The target is ribosome maturation factor RimP from Streptococcus pneumoniae serotype 4.

Target sequence: MDAIATIVELVREVVEPVIEAPFELVDIEYGKIGSDMILSIFVDKPEGITLNDTADLTEIISPVLDTIKPDPFPEQYFLEITSPGLERPLKTKDAVAGAVGKYIHVGLYQAIDKQKVFEGTLLAFEEDELTMEYMDKTRKKTVQIPYSLVSKARLAVKL

Starting minibinder: QRVFDAELLRRAGYEVVDPEPIVREYETDEGKNLIYILRARRRGRPAILTFDENGEILSTRLRLR

Structure prediction before any mutation:
Amino acid sequence: MDAIATIVELVREVVEPVIEAPFELVDIEYGKIGSDMILSIFVDKPEGITLNDTADLTEIISPVLDTIKPDPFPEQYFLEITSPGLERPLKTKDAVAGAVGKYIHVGLYQAIDKQKVFEGTLLAFEEDELTMEYMDKTRKKTVQIPYSLVSKARLAVKL
Amino acid sequence: QRVFDAELLRRAGYEVVDPEPIVREYETDEGKNLIYILRARRRGRPAILTFDENGEILSTRLRLR
């Protein structure tokens, strides 16, 4: 059983009904980035998301997350409200190749080094294999990921 | 020069912790852009705000637990 997929499904069930026009719920992600657990709600609006929109959405979404019983969250987390504009999907090999040198987010079908999510700099994409540099706490590490294991890839913002 | 207005942030419920933003370069299909990262608090909880060069919000993070 995939615990992250279960959490995302439970969150979608309570969040999707409260996201109303003019907002569109684009995606939900949950995972560890650095030392933090981040629940990311990707939301869009025709004229773009404003600061007040993110504050309003936080006030709408936060209470419904507390309605999920039993509590699915294993630890402390941040609620992130984000626009998809800077975090474009990398849906093809050509898109991944074009992202060499950029900060990306990669989700996997199977764990590598006990991680199903890697977020870091794409150093290379050669022979259908991604080489990524990422931070494990305070230590820089590299990982090689076969493209066939990639379930999701997108650009990401380094914080 | 300034990409955020402290009064606008306060009206949205944020208290800026460090007024000096962290600046990062972010590359899109349309070229390189700067993004600005501010550390703040909302109702006493740690928050992180991310803006583009025009001062428009890109994301917010708020610690819920």

All structures and binding changes described here are computed predictions, not laboratory measurements.

We begin with L9->I in the binder's first helix, and predicted binding is slightly better than that of the starting design. Both side chains rest against target L51, so the branched isoleucine may simply fit there a little better. Binder T60 also gains a hydrogen bond to target T54. This becomes the working design.

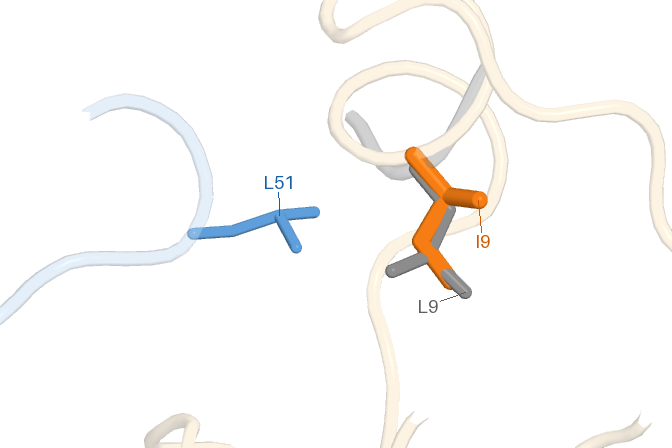
L9->I beside target L51, with the old side chain in gray, the new one in orange and the target in blue. Here and below, any dashes link polar atoms that lie close in one sampled model; the description keeps to bonds found in a majority of the models.

With L8->K/S59->Y in place, predicted binding stays level. Binder position 8 only grazes target L51 either way, and the tyrosine at 59 lies against target E80 and T82 as the serine did. Neither swap finds a new partner, and neither is kept.

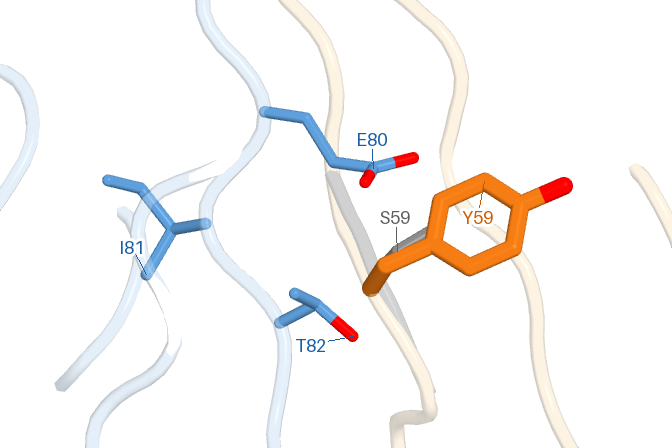
S59->Y with target E80, I81 and T82.

Next comes Y14->F, in a binder loop, and modelled binding probably worsens. The ring still meets target L51 without its hydroxyl, so the local contacts offer no clear explanation. The tyrosine stays.

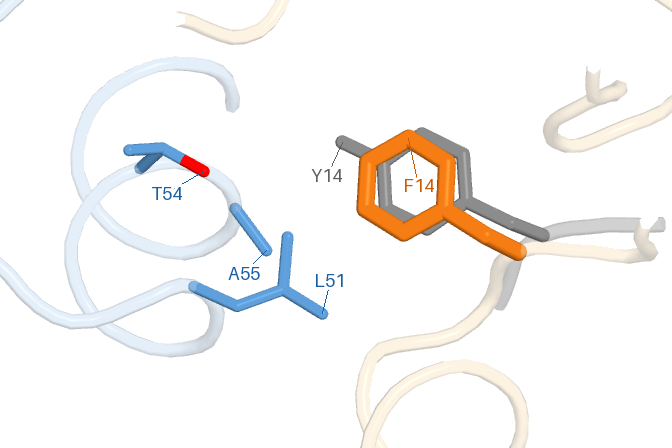
Y14->F with target L51, T54 and A55.

The double swap R43->Y/T50->V is expected to strengthen the complex. Binder R43 gives up a salt bridge to target E59, which the tyrosine hardly reaches. In the third strand, a threonine with no steady target contact becomes a valine at the edge of target L159. A nonpolar neighbor may suit that leucine, though this step cannot separate the two swaps. Both enter the working design.

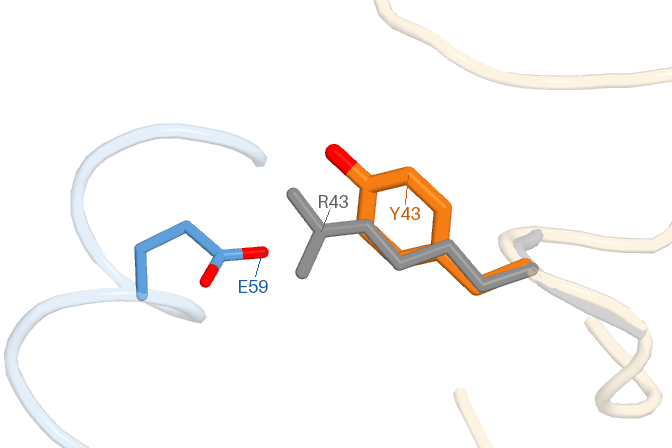
R43->Y near target E59, with the old binder laid onto the new pose.

The R63->Q mutant, in the fourth strand, looks like an improvement in the prediction. Glutamine leans on target F78 just as arginine did, and binder S59 picks up a hydrogen bond to target T82. The arginine had no salt bridge to lose, so a shorter, neutral side chain may cover the ring at less cost. Q63 is carried forward.

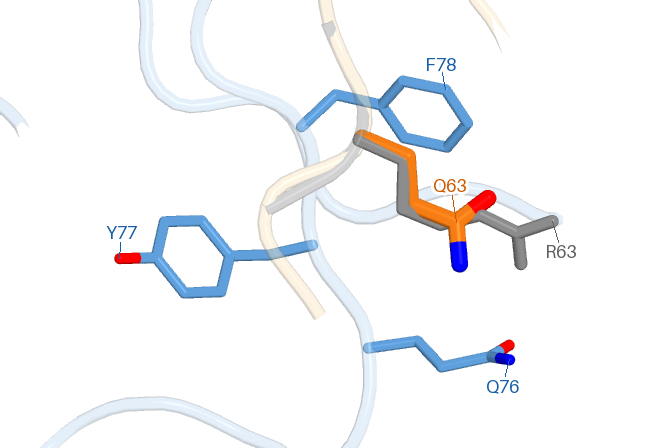
R63->Q with target Q76, Y77 and F78.

After R24->Y, in the first strand, predicted binding is worse than that of the working design. The arginine donates a hydrogen bond to the backbone of target K158, whereas the tyrosine settles against target V157. That nonpolar contact apparently does not repay the lost bond, and R24 stays.

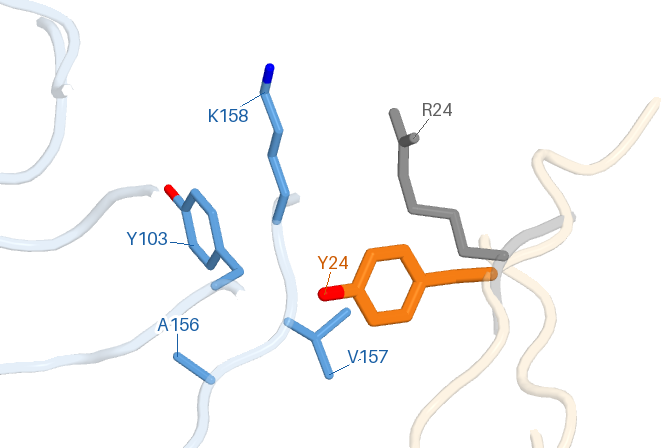
R24->Y with target Y103, A156, V157 and K158.

With R65->M at the binder's C-terminus, computed binding falls. The arginine forms salt bridges with target D66 and D71. Methionine keeps the contact with target Y77 and adds a backbone hydrogen bond to target Q76, but it has no charge to offer the aspartates, which likely explains the loss. The swap is dropped.

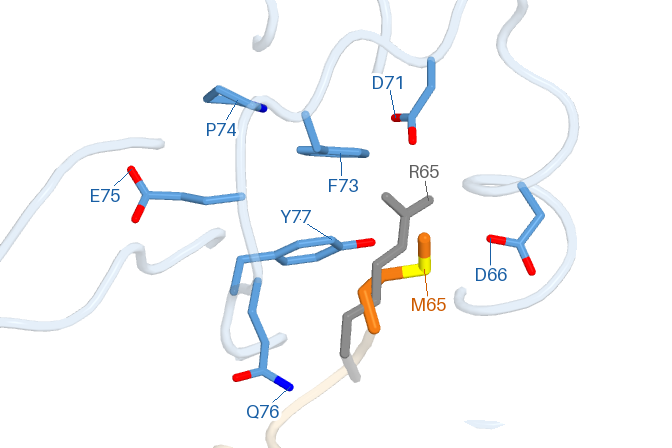
R65->M among target residues including D66, D71, Q76 and Y77.

The following step is the reversion Y43->R, and predicted binding holds. The salt bridge to target E59 returns without evident benefit. Since either residue serves here, the earlier gain from the pair more likely came from T50->V. The working design keeps Y43.

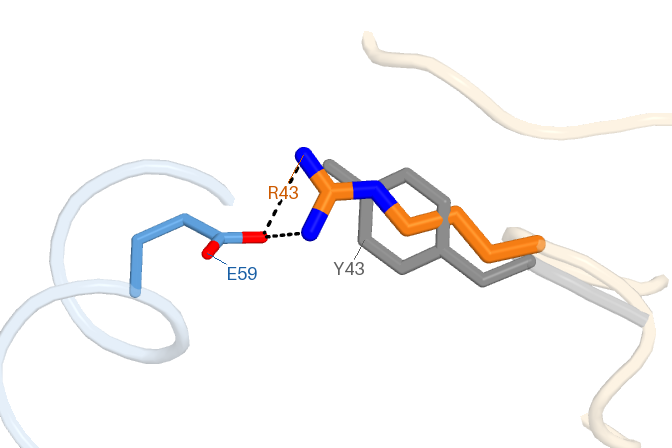
Y43->R beside target E59.

L8->D/S59->G is expected to leave the complex about as stable as before. The aspartate remains on the fringe of target L51, while glycine gives up the serine's hydrogen bond to target T82. That bond seems dispensable, although new contacts from binder Y26 could be compensating. Neither swap is adopted.

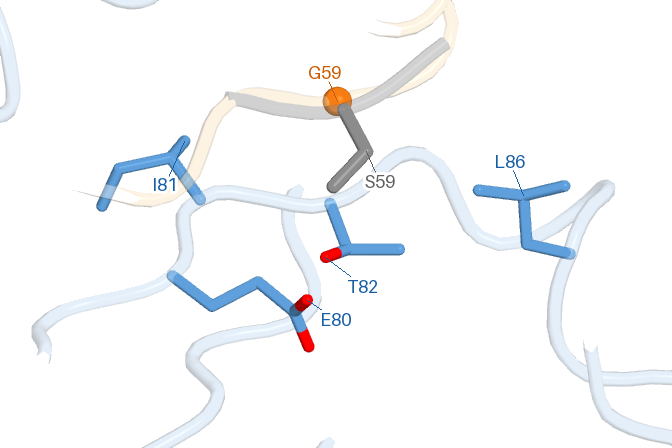
S59->G with target E80, I81, T82 and L86.

Honestly, the D29->E mutant looks like a wash in the prediction. The longer side chain reaches from its loop to lie against target R88, which aspartate only brushed. The charges are complementary, but no salt bridge forms, and D29 stays.

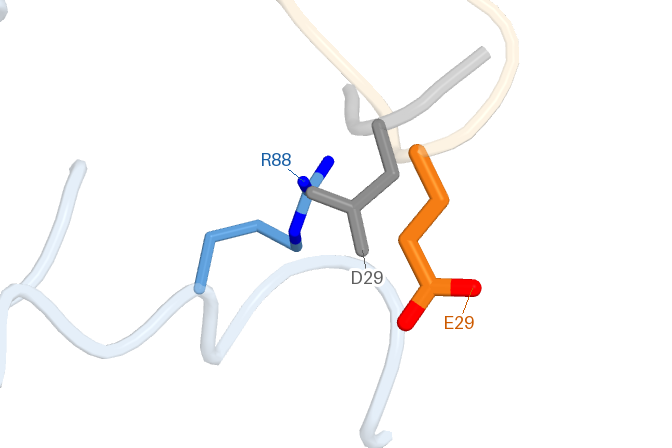
D29->E beside target R88.

Predicted binding after Y26->V is on par with that of the working design. This first-strand position loses its hydrogen bond to the backbone of target L86 but still touches target L86 and V157. The nonpolar contact may be what counts, and valine can supply it. Y26 is retained.

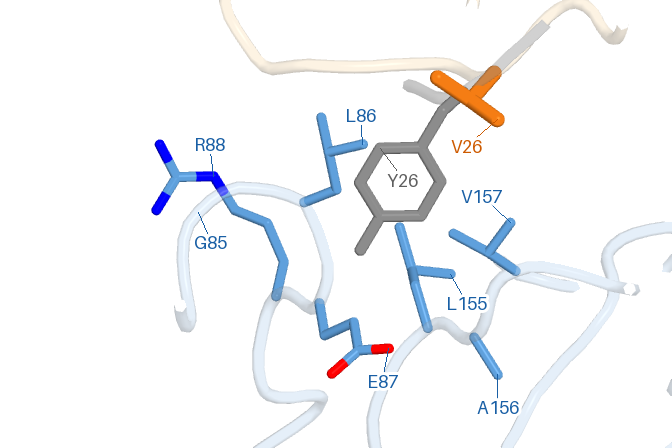
Y26->V with target G85 through R88 and L155 through V157.

With S59->L in place, modelled binding stays level. Leucine trades the hydrogen bond to target T82 for broader contact across target E80, T82, L86 and L159. The added surface brings no net gain, which fits the tolerance this position showed for tyrosine and glycine. The serine remains.

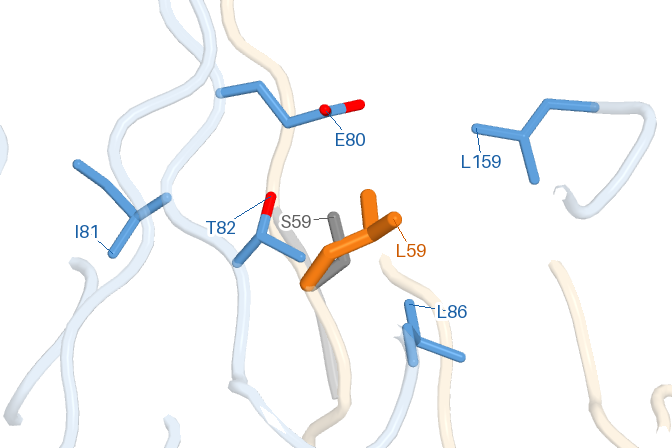
S59->L with target E80, I81, T82, L86 and L159.

Turning to Q63->E, we find that predicted binding holds. Glutamate keeps the contact with target F78 and adds a hydrogen bond to target Q76. Since amide and acid fare alike, the earlier gain here may have come from removing arginine's length or positive charge. Q63 stays.

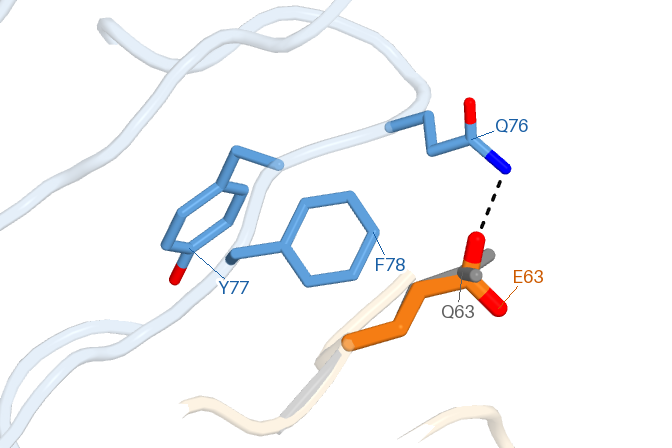
Q63->E with target Q76, Y77 and F78.

I9->V/Y43->R is expected to make little difference to the complex. The smaller valine still reaches target L51, and the arginine again pairs with target E59. As the reversion was neutral alone, valine appears to be an adequate substitute at position 9. Neither is carried forward.

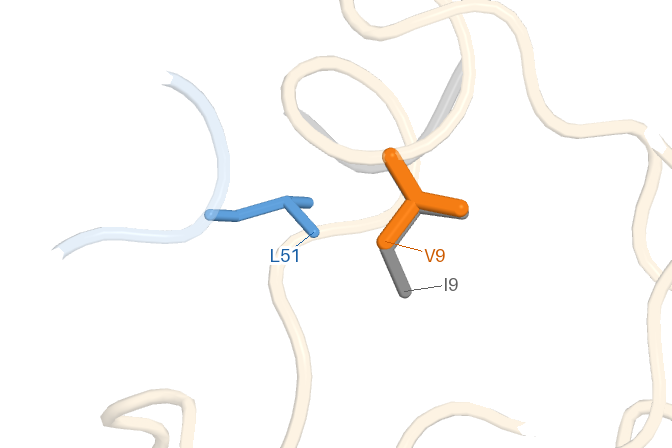
I9->V beside target L51.

The I37->Y mutant, in the second strand, looks like a step backward in the prediction. Isoleucine sits against target L159, while tyrosine scarcely makes contact. The binder also loses the R24 hydrogen bond to target K158, the E27 salt bridge to target K102 and the I35 contact with target V157, although binder D29 takes over the pairing with K102. The larger ring seems to unsettle this whole patch, and I37 is kept.

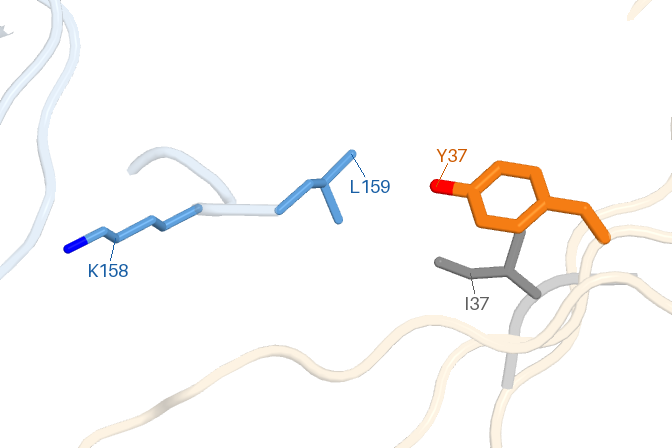
I37->Y with target K158 and L159.

After T60->R/R61->V, predicted binding is far worse than that of the working design. These residues lie midway along the binder's fourth strand, which pairs with a target strand. T60 touches target T54 and shares backbone hydrogen bonding with target I81, while R61 lies across target I38 and F78 and forms a salt bridge with target E80. The mutant cannot be placed reliably on the target, so there are no new contacts to read. Crowding at 60, lost interactions at 61, or both could be responsible. The pair is discarded.

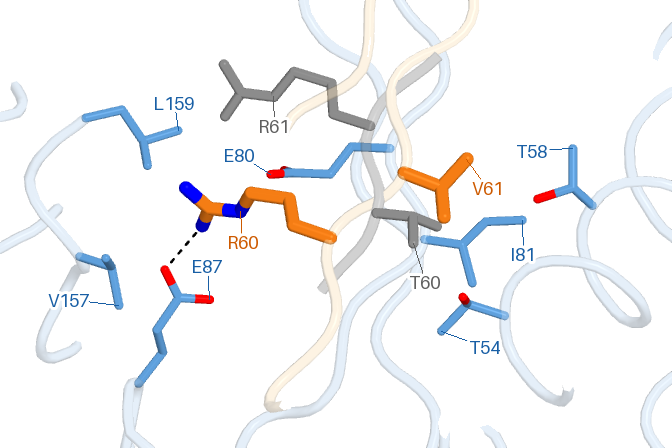
T60->R/R61->V with target residues including T54, T58, E80 and I81.

With T28->N/Q63->E in place, computed binding falls. E63 again contacts target Q76 and F78. In the binder loop, T28 only skims target R88, and asparagine extends that faint contact along target G85 through R88. Because Q63->E was neutral alone, suspicion falls on N28 or the combination, though the contacts do not show why. Both are dropped.

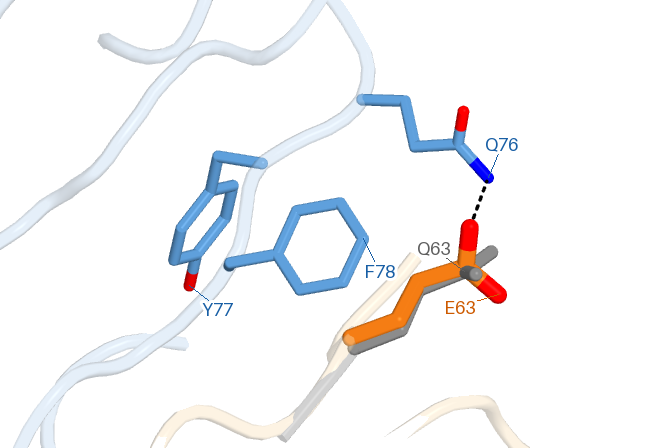
Q63->E, from the double swap, with target Q76, Y77 and F78.

Next is R65->H, and predicted binding worsens. Histidine hydrogen-bonds to target D66 and stays against target Y77, but the salt bridges to target D66 and D71 are gone. It is shorter than arginine and mostly uncharged, so, like methionine, it points to a need for positive charge here. R65 stays.

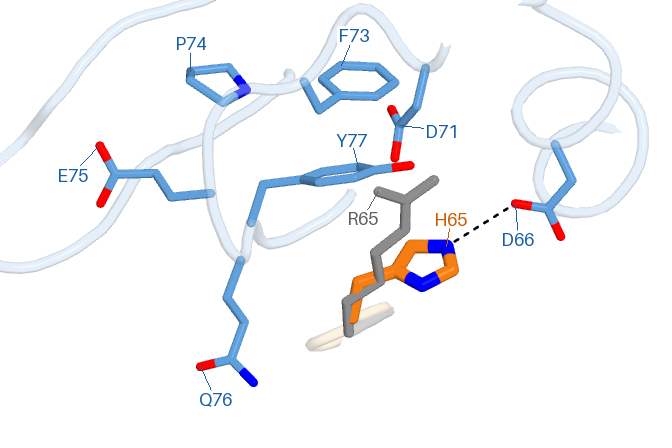
R65->H among target residues including D66, D71, Q76 and Y77.

L8->Y is expected to leave the strength of the complex unchanged. Where leucine only brushed target L51 and N52, tyrosine lies against L51 and hydrogen-bonds to its backbone. Closer contact at this edge of the interface seems to add little, and the swap is not taken.

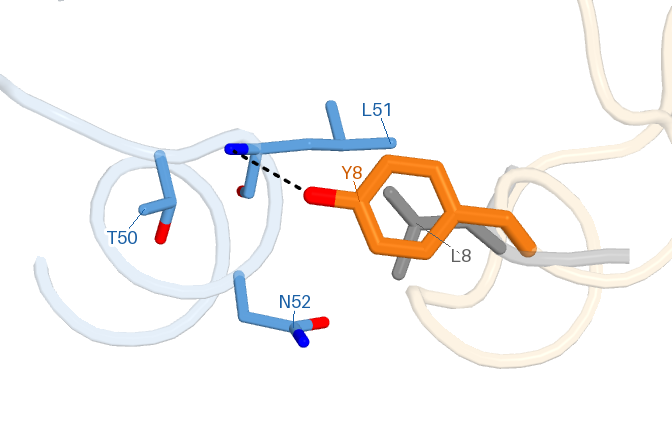
L8->Y with target T50, L51 and N52.

The best design overall is therefore L9->I/R43->Y/T50->V/R63->Q. It is predicted to bind far better than the starting design, with a confidently modelled interface.

Final sequence: QRVFDAELIRRAGYEVVDPEPIVREYETDEGKNLIYILRARRYGRPAILVFDENGEILSTRLQLR

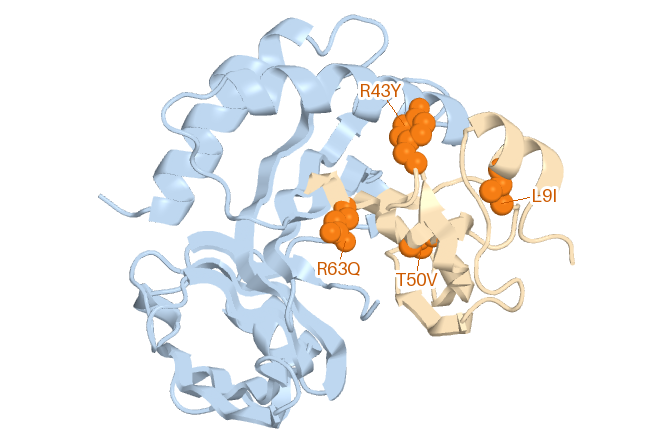
The whole final complex, with the target in pale blue, the binder in pale orange and the side chains that differ from the start as orange spheres.

The predictions favor a binder built around strand pairing, with binder L58, T60, L62 and L64 bonded backbone to backbone with target S83, I81, L79 and Y77. Along that strand they favor keeping T60 and R61 together, the threonine against target T54 and the arginine paired with target E80. Binder position 63 does better with glutamine than arginine beside target F78, and glutamate serves about as well as glutamine. Position 65 wants a long, positive side chain for target D66 and D71.

Around the target's C-terminus, the predictions favor compact aliphatic residues against target L159, namely binder I37 and probably V50, with binder R24 bonding to the backbone of target K158. At target L51 they lean toward a beta-branched residue at binder position 9 and, less surely, tyrosine at 14. Binder positions 8, 26, 29, 43 and 59 tolerate the swaps tried, and extra contacts there bring no predicted gain. The changes to avoid are replacing T60 and R61 together, removing the charge at 65, putting tyrosine at 24 or 37, and possibly putting asparagine at 28.